# Design review: a minibinder against a Paenibacillus flagellar protein

Target, a Paenibacillus flagellar protein or possibly one domain of it: MIVKDLSRREEVPNMTMLKVSNCPQCGKVYQNNLRNLCQECIRSYDGKLNACLDFLKYNRKATTQQLAGATGVPPQEVYAFIRENRLPLTGYPNLTYPCNSCSAPIRQHQLCVDCRVRIVSEINKMKEREVSLRELERGVGFQIRERLRR

Starting minibinder, 89 residues: SPYIRAMNLLLAAAQDGPELSADSLEWYVEELWREMRRDGRSTRAQRREFLRRARAGVAELRRVQPLDAEAHRALDRLERWIAREQARQ

Co-folded model of the target and the binder:
């Protein structure tokens, strides 16, 4: 009945049918999906987000610290939810995330006003000095490196 | 890497508002790169990461800021410079 399967010889699985990737969160191989995460990481993310939303439902004025403390969700993951607009700041007046430079609490942008003003001012000063001194072969990048080490 | 951190803060400042011109951004990203190379302590992985983040940061800047033609031309020059440096890594 069955002819020996010349047409069905042990083909390598069709990898284009099974589009897989490594999970960017944990490194496990998973079948591609719209979330770009393995199922374990999806459940963890969703569970933590739901815990935050459930707490905020009855605690609209909670601070980020109160939210993280009450849910046990690490603060860095709460900040990520805020930056991704999964915890919309329009609904929760006391949620904040840290300035990328000084960690001061902010509710918009990546830098607080003070850090943004300072960084732009220092860069413009260095550029003005470097333009007048560039022909004397001095490096501006060295000064910024020194500041960032502090 | 302090150079990657400095570049990320520079890109964040440019993405947050218009006060840092695209010409200044172009110049300073290239200066940070040159200083990192002159330092002599960077690994190939760090150099590739610098360039990857710089390219991503310019793309984000175009998305979030209203840019005039002069700013776009400066970013075009920066992107071409990034691509040339990526090819050398």
């Amino acid at each position: 009945m069955i002819v020996k399967d010349l047409s069905r010889r042990e083909e390598v699985p069709n990898m284009t049918m099974l589009k897989v990737s490594n999970c960017p969160q944990c490194g496990k191989v998973y079948q591609n999906n719209l979330r770009n995460l393995c199922q374990e990481c999806i459940r963890s993310y969703d569970g933590k987000l739901n815990a935050c939303l459930d707490f905020l439902k009855y605690n609209r004025k909670a601070t980020t610290q109160q939210l993280a403390g009450a849910t046990g969700v690490p603060p860095q993951e709460v900040y990520a939810f805020i930056r991704e607009n999964r915890l919309p700041l329009t609904g929760y007046p006391n949620l904040t995330y840290p300035c990328n430079s000084c960690s001061a609490p902010i509710r918009q942008h990546q830098l607080c006003v003070d850090c943004r003003v300072r960084i732009v001012s220092e860069i413009n000063k260095m550029k003005e000095r470097e333009v007048s001194l560039r022909e004397l072969e001095r490096g501006v990048g060295f000064q910024i490196r020194e500041r960032l080490r502090r | 890497s302090p150079y990657i951190r400095a570049m990320n803060l520079l890109l964040a400042a440019a993405q947050d508002g218009p006060e840092l011109s695209a010409d200044s951004l172009e110049w300073y990203v290239e200066e940070l790169w040159r200083e990192m190379r002159r330092d002599g302590r960077s690994t190939r992985a760090q150099r590739r990461e610098f360039l990857r983040r710089a390219r991503a940061g310019v793309a984000e800047l175009r998305r979030v800021q209203p840019l005039d033609a002069e700013a776009h031309r400066a970013l075009d020059r920066l992107e071409r410079w990034i691509a040339r440096e990526q090819a050398r890594q």

The site on the target had two parts: a loop region containing N100, S101, H109, Q110 and L111, and a helical face on which the hydrophobic I119, V120, I123 and M126 lay between the charged R116, K127 and E130.

In the starting design, the binder's first helix covered the loop region with L9, A12, Q15 and D16, while its L10 reached target I123. The binder's following loop (E19, L20) and second helix (S24, W27, Y28) ran along the helical face.

All structures and effects on binding described here were computed, and none was tested by experiment. Each variant was compared with its parent, the best design up to that point.

## 1. D16Q and Y28M

With D16Q and Y28M, predicted affinity fell sharply. Binder D16 had hydrogen-bonded to the backbone of target Q110 and L111 and rested against H109 and R116, while binder Y28 had covered target I123. The variant could not be placed reliably on the target. Glutamine is longer than aspartate and uncharged, and methionine lacks tyrosine's flat ring, so either mutation could have been responsible.

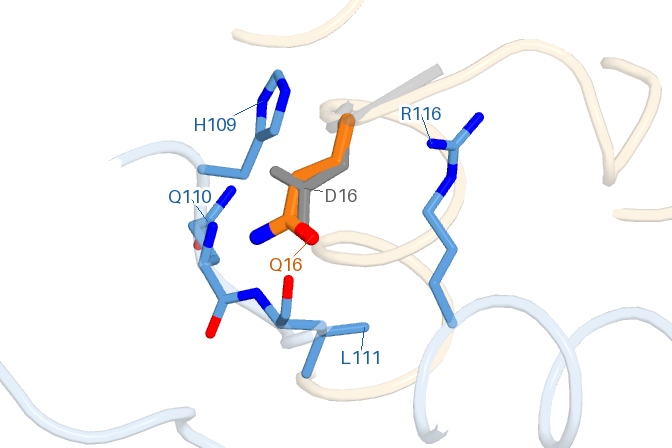
D16Q laid onto the parent's pose near target H109, Q110, L111 and R116, with the old side chain gray, the new one orange and target residues blue. Only one of the repeated predictions is pictured each time, with dashes for its possible hydrogen bonds; some don't hold up in repeat predictions, and the text doesn't count them.

## 2. E19I and W27L

The pair E19I and W27L was computed to be strongly unfavorable. In the parent, binder E19 formed a salt bridge with target R116 and touched V120, and binder W27 lay against target E130. No dependable binding geometry emerged for the variant. Isoleucine could not supply the charge, and leucine offered much less surface than tryptophan, but the two costs could not be separated.

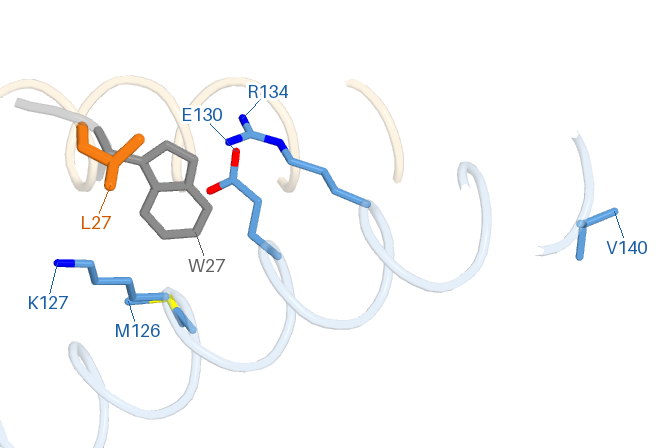
W27L with target M126, K127, E130, R134 and V140.

## 3. Y3G and Y28R

Combining Y3G with Y28R gave a variant that badly underperformed in silico. Binder Y3 had made no lasting contact with the target, whereas Y28 had leaned on target I123, and the new complex was too uncertain to interpret. Arginine may have been a poor partner for that hydrophobic side chain. Glycine could also have destabilized the first helix without touching the target.

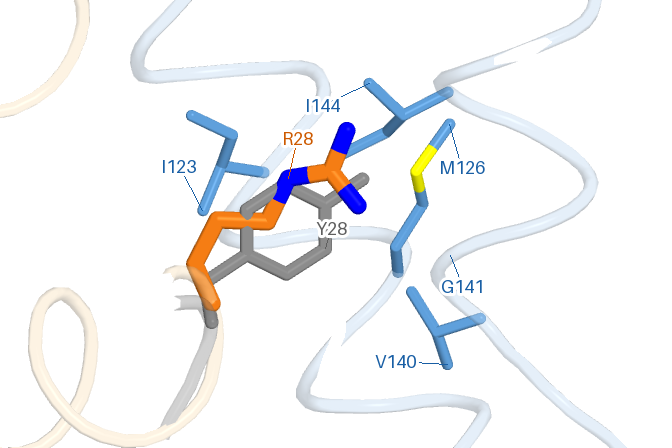
Y28R laid onto the parent's pose, with target I123, M126, V140, G141 and I144.

## 4. S24E

S24E alone made predicted affinity fall steeply. The serine, early in the binder's second helix, had hydrogen-bonded to target K127. A glutamate might seem a natural partner for lysine, yet the variant had no convincing docked position. The likely inference was that this spot suited a short, neutral side chain better than a longer, charged one.

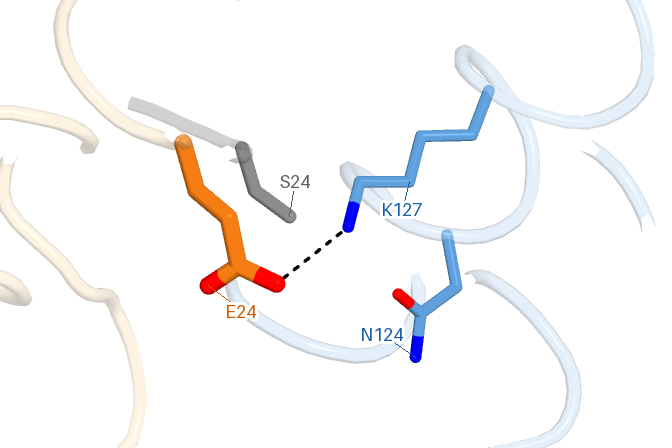
S24E beside target N124 and K127.

## 5. A6V and Q15Y

The variant carrying A6V and Q15Y was far inferior by the score. In the parent's first helix, A6 had no consistent target partner, and Q15 hydrogen-bonded to target Q110. The variant's placement was unreliable. A rigid tyrosine ring may have failed to reproduce the amide's bond, and valine is less favorable in a helix than alanine, but neither was tested alone.

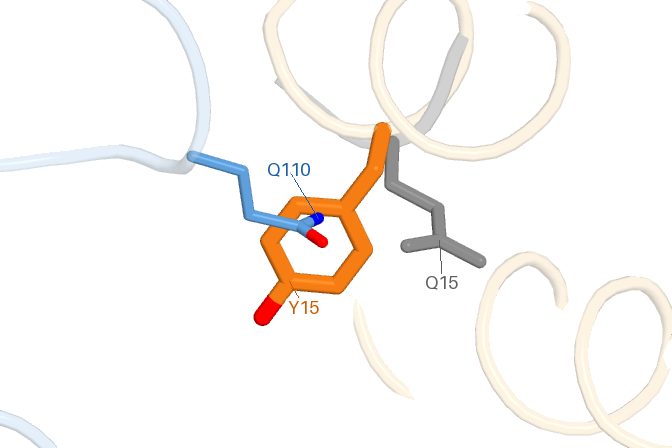
Q15Y laid onto the parent's pose, next to target Q110.

## 6. S24T

S24T raised predicted affinity, and this variant became the parent. Like serine, the binder's threonine hydrogen-bonded to target K127, so the contacts did not explain the gain. Its extra methyl group may have restricted the hydroxyl to a useful orientation while keeping the side chain short and neutral.

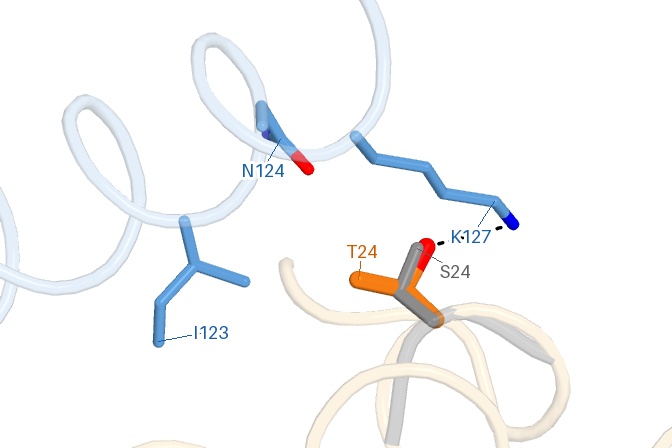
S24T with target I123, N124 and K127.

## 7. L9F

On its own, L9F was computed to be highly unfavorable. Binder L9 had rested against S101 in the target's loop region, and with phenylalanine there was no trustworthy model of the complex. Both residues are hydrophobic, which suggested that the ring's size or shape was harder to accommodate in this parent.

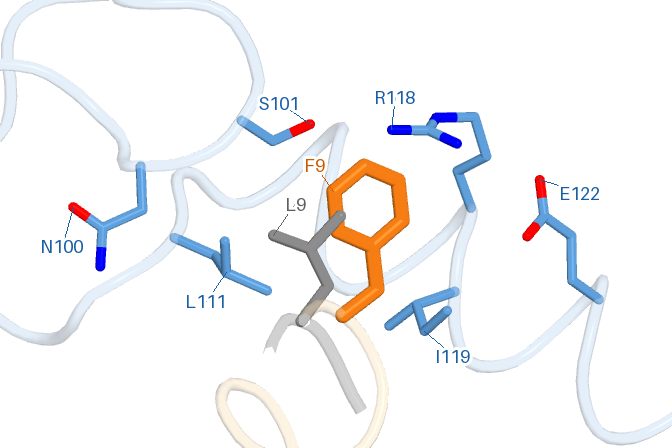
L9F among target N100, S101, L111, R118, I119 and E122.

## 8. L9R and D23Y

Together, L9R and D23Y underperformed the parent in silico by a wide margin. Binder L9 had contacted target S101, while D23, in the second helix, had only grazed target K127. The variant's contacts could not be established. Arginine put a charge where a nonpolar side chain had been, and tyrosine removed an acid near a lysine, so both were plausible liabilities.

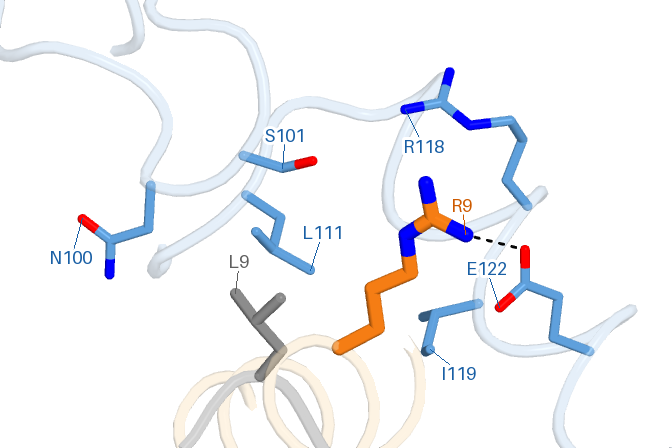
L9R with target N100, S101, L111, R118, I119 and E122.

## 9. R47H and L61V

The combination of R47H and L61V was superior by the score, and both mutations were carried forward. These positions lay in the binder's third helix and had no persistent target contact before or after. The binder shifted on the target, and its L10 lost its packing against target I123. The contacts offered no reason for the improvement, although either mutation might have acted indirectly by changing how the binder's helices sat together.

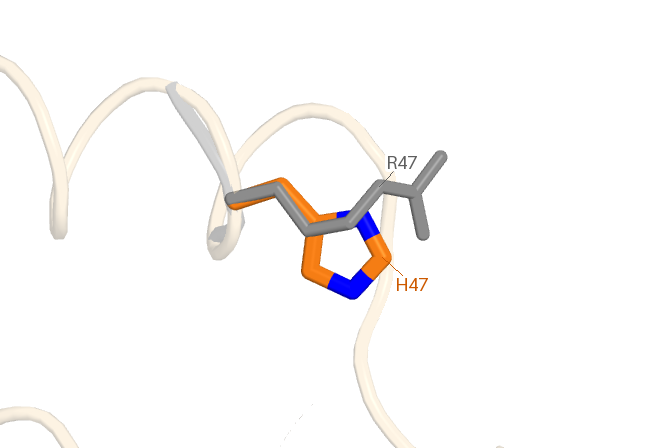
R47H with the old binder laid onto the new pose and no target residue close enough to draw.

## 10. Q15T and T24D

After Q15T and T24D, predicted affinity fell a long way. Binder T15 still hydrogen-bonded to target Q110, and binder D24 stayed against target K127, exchanging the hydrogen bond for a salt bridge. The binder moved, bringing its L10 back onto target I123.

These reasonable-looking contacts did not account for the loss. The result was consistent with S24E in suggesting that an acid at position 24 cost more, perhaps through desolvation, than it returned. However, the shorter side chain at position 15 could also have contributed.

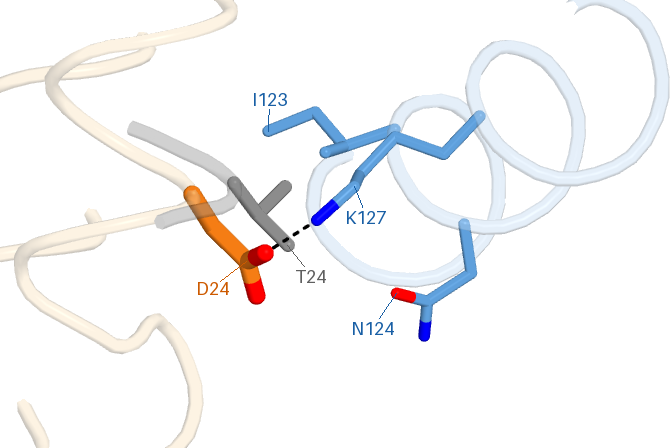
T24D near target I123, N124 and K127.

## 11. L9H and Q15K

L9H paired with Q15K was computed to be very unfavorable. In the parent, binder L9 sat against target N100 and S101, and binder Q15 hydrogen-bonded to target Q110. Modeling gave no clear arrangement for the variant. Histidine is more polar than leucine, and lysine cannot accept a hydrogen bond as glutamine can, so either may have loosened the first helix's hold on the loop region.

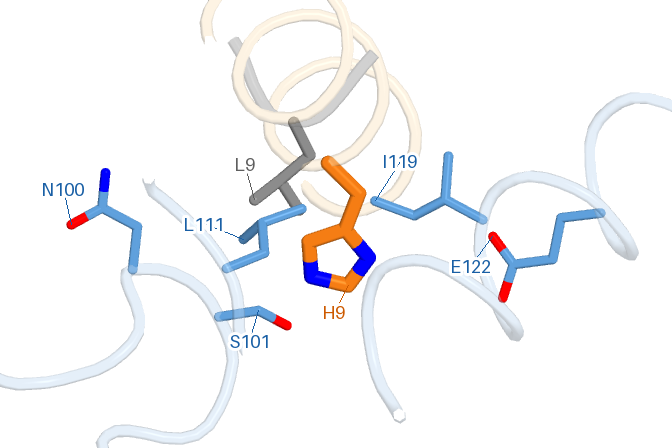
L9H with target N100, S101, L111, I119 and E122.

## 12. R5S and A13L

R5S and A13L produced a design that was markedly inferior by the score. Binder R5 had hydrogen-bonded to the backbone of target S101, whereas serine made no stable contact. Binder A13 had only brushed target L111, R116, I119 and V120, and leucine pressed against the last three. As the binder repositioned, its D16 gained a backbone hydrogen bond to target H109, and its L20 came off target V120.

The leucine may have wedged the surfaces into a poorer fit, or the lost arginine bond may have mattered more. Added contact at one position did not ensure a better design.

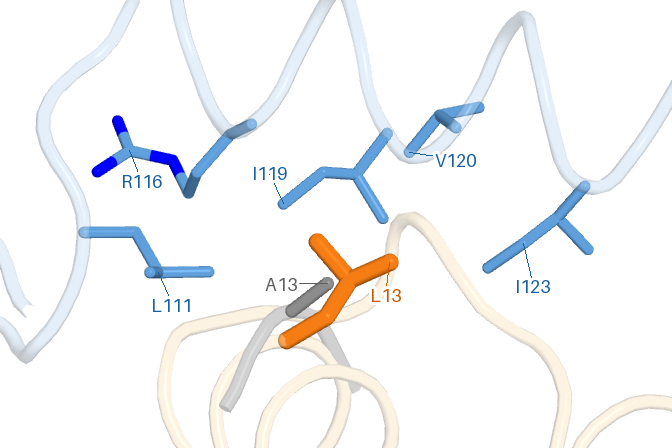
A13L with target L111, R116, I119, V120 and I123.

## 13. L20V

The single mutation L20V caused a large fall in predicted affinity. From the binder's loop, leucine had spanned target V120 and I123, but valine reached only I123. The binding orientation changed, and binder T24 no longer packed against target K127. Valine is one carbon shorter, so this position appeared to depend on reach as well as hydrophobicity.

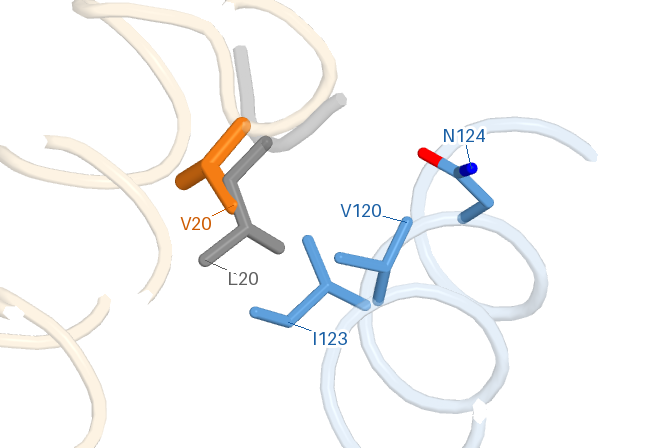
L20V beside target V120, I123 and N124.

## 14. L10A and E31R

With L10A and E31R, the design outperformed its parent in silico and replaced it. Binder position 10 only skimmed target I123, whether as leucine or alanine. In the second helix, E31 had lain against target G141, and the new arginine instead formed a salt bridge with target E130. The binder also resettled, adding contact between its L9 and target I119 and a backbone hydrogen bond between its D16 and target R116.

Turning an acid into a partner for E130 was an attractive explanation. Still, the smaller residue at position 10 might have allowed the new fit, and neither mutation was isolated.

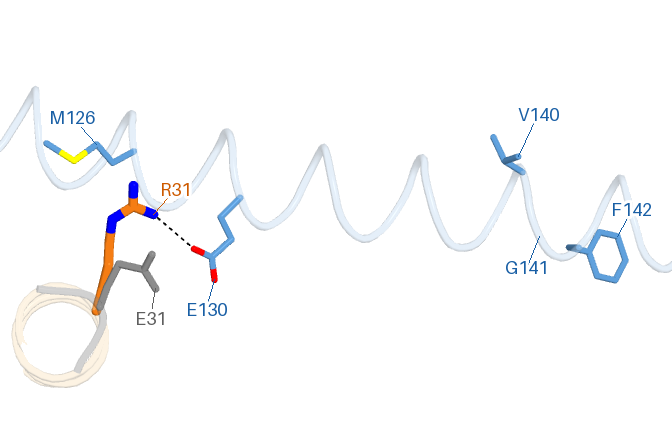
E31R with target M126, E130, V140, G141 and F142.

## 15. D16G

D16G was computed to be unfavorable. The binder's aspartate had packed against target H109, Q110 and R116 and made hydrogen bonds to Q110, L111 and R116. Glycine kept only faint contact with H109 and R116. As with D16Q, the result pointed to a short carboxylate being well matched to the target loop's backbone, although glycine's flexibility may have added to the cost.

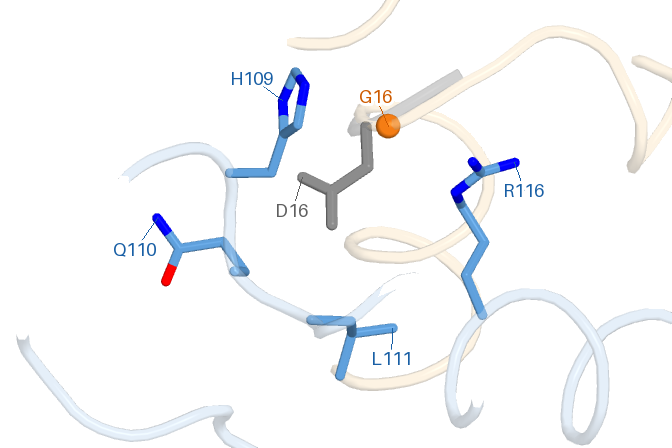
D16G with target H109, Q110, L111 and R116.

## 16. L9F and A13D

When L9F was combined with A13D, predicted affinity fell. Binder F9 kept leucine's contacts with target N100, S101 and I119 and added L111. Where binder A13 had made only glancing contacts, aspartate formed a salt bridge and a backbone hydrogen bond with target R116. Binder G17 also gained a backbone bond to R116, while binder D16 lost its own and gained a hydrogen bond to target Q110.

Phenylalanine could therefore be accommodated in this setting, and the contacts did not explain the decline. Crowding by the ring or partial burial of the new charge may have outweighed the added interactions.

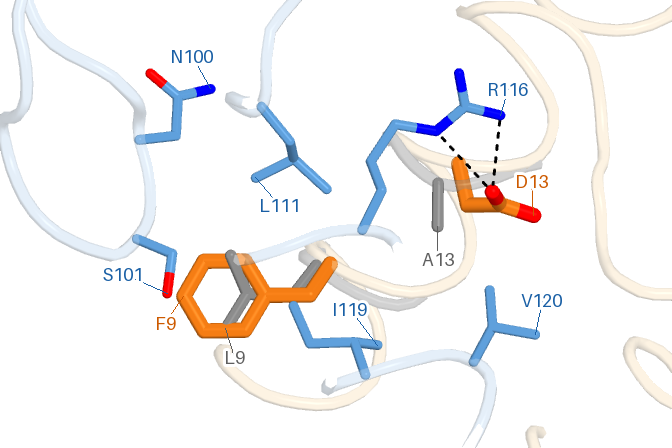
L9F and A13D with target N100, S101, L111, R116, I119 and V120.

## The best design and what the target wants

Variant 14 was the best overall and was far superior to the start by the score. It carried L10A, S24T, E31R, R47H and L61V, and its interface was predicted with confidence.

Final sequence: SPYIRAMNLALAAAQDGPELSADTLEWYVERLWREMRRDGRSTRAQHREFLRRARAGVAEVRRVQPLDAEAHRALDRLERWIAREQARQ

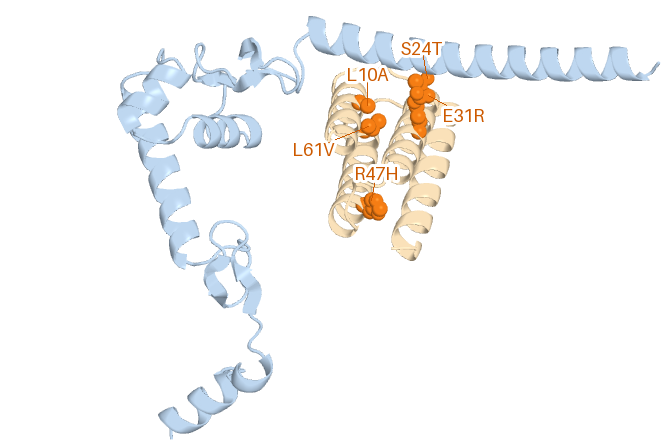
The whole final complex, with the target pale blue, the binder pale orange and side chains that differ from the start as orange spheres.

At the target's loop region, the predictions favored a binder with aspartate at position 16 to bond to the backbone of target Q110 and L111, and leucine at position 9 against target N100, S101 and the nearby helical I119. The best design also kept binder R5 bonded to target S101, a small A12 against target Q110 and L111, and Q15 bonded to target Q110, though none of these three was varied alone.

Along the helical face, the predictions favored a full-length leucine at binder position 20 across target V120 and I123, and a small, neutral threonine at position 24 for target K127. Binder E19 rested on target V120, the aromatic W27 and Y28 covered the target from I123 to E130, and binder R31 paired with target E130. Support for those four came only from paired mutations.

The clearest changes to avoid, by these predictions, were glycine at binder position 16, valine at 20, glutamate at 24 and phenylalanine at 9. Larger residues at 13, polar residues at 9 and loss of either aromatic ring were also suspect. Preserving side-chain length and shape at the central contacts was generally a better guide to predicted affinity than adding contacts or matching charges.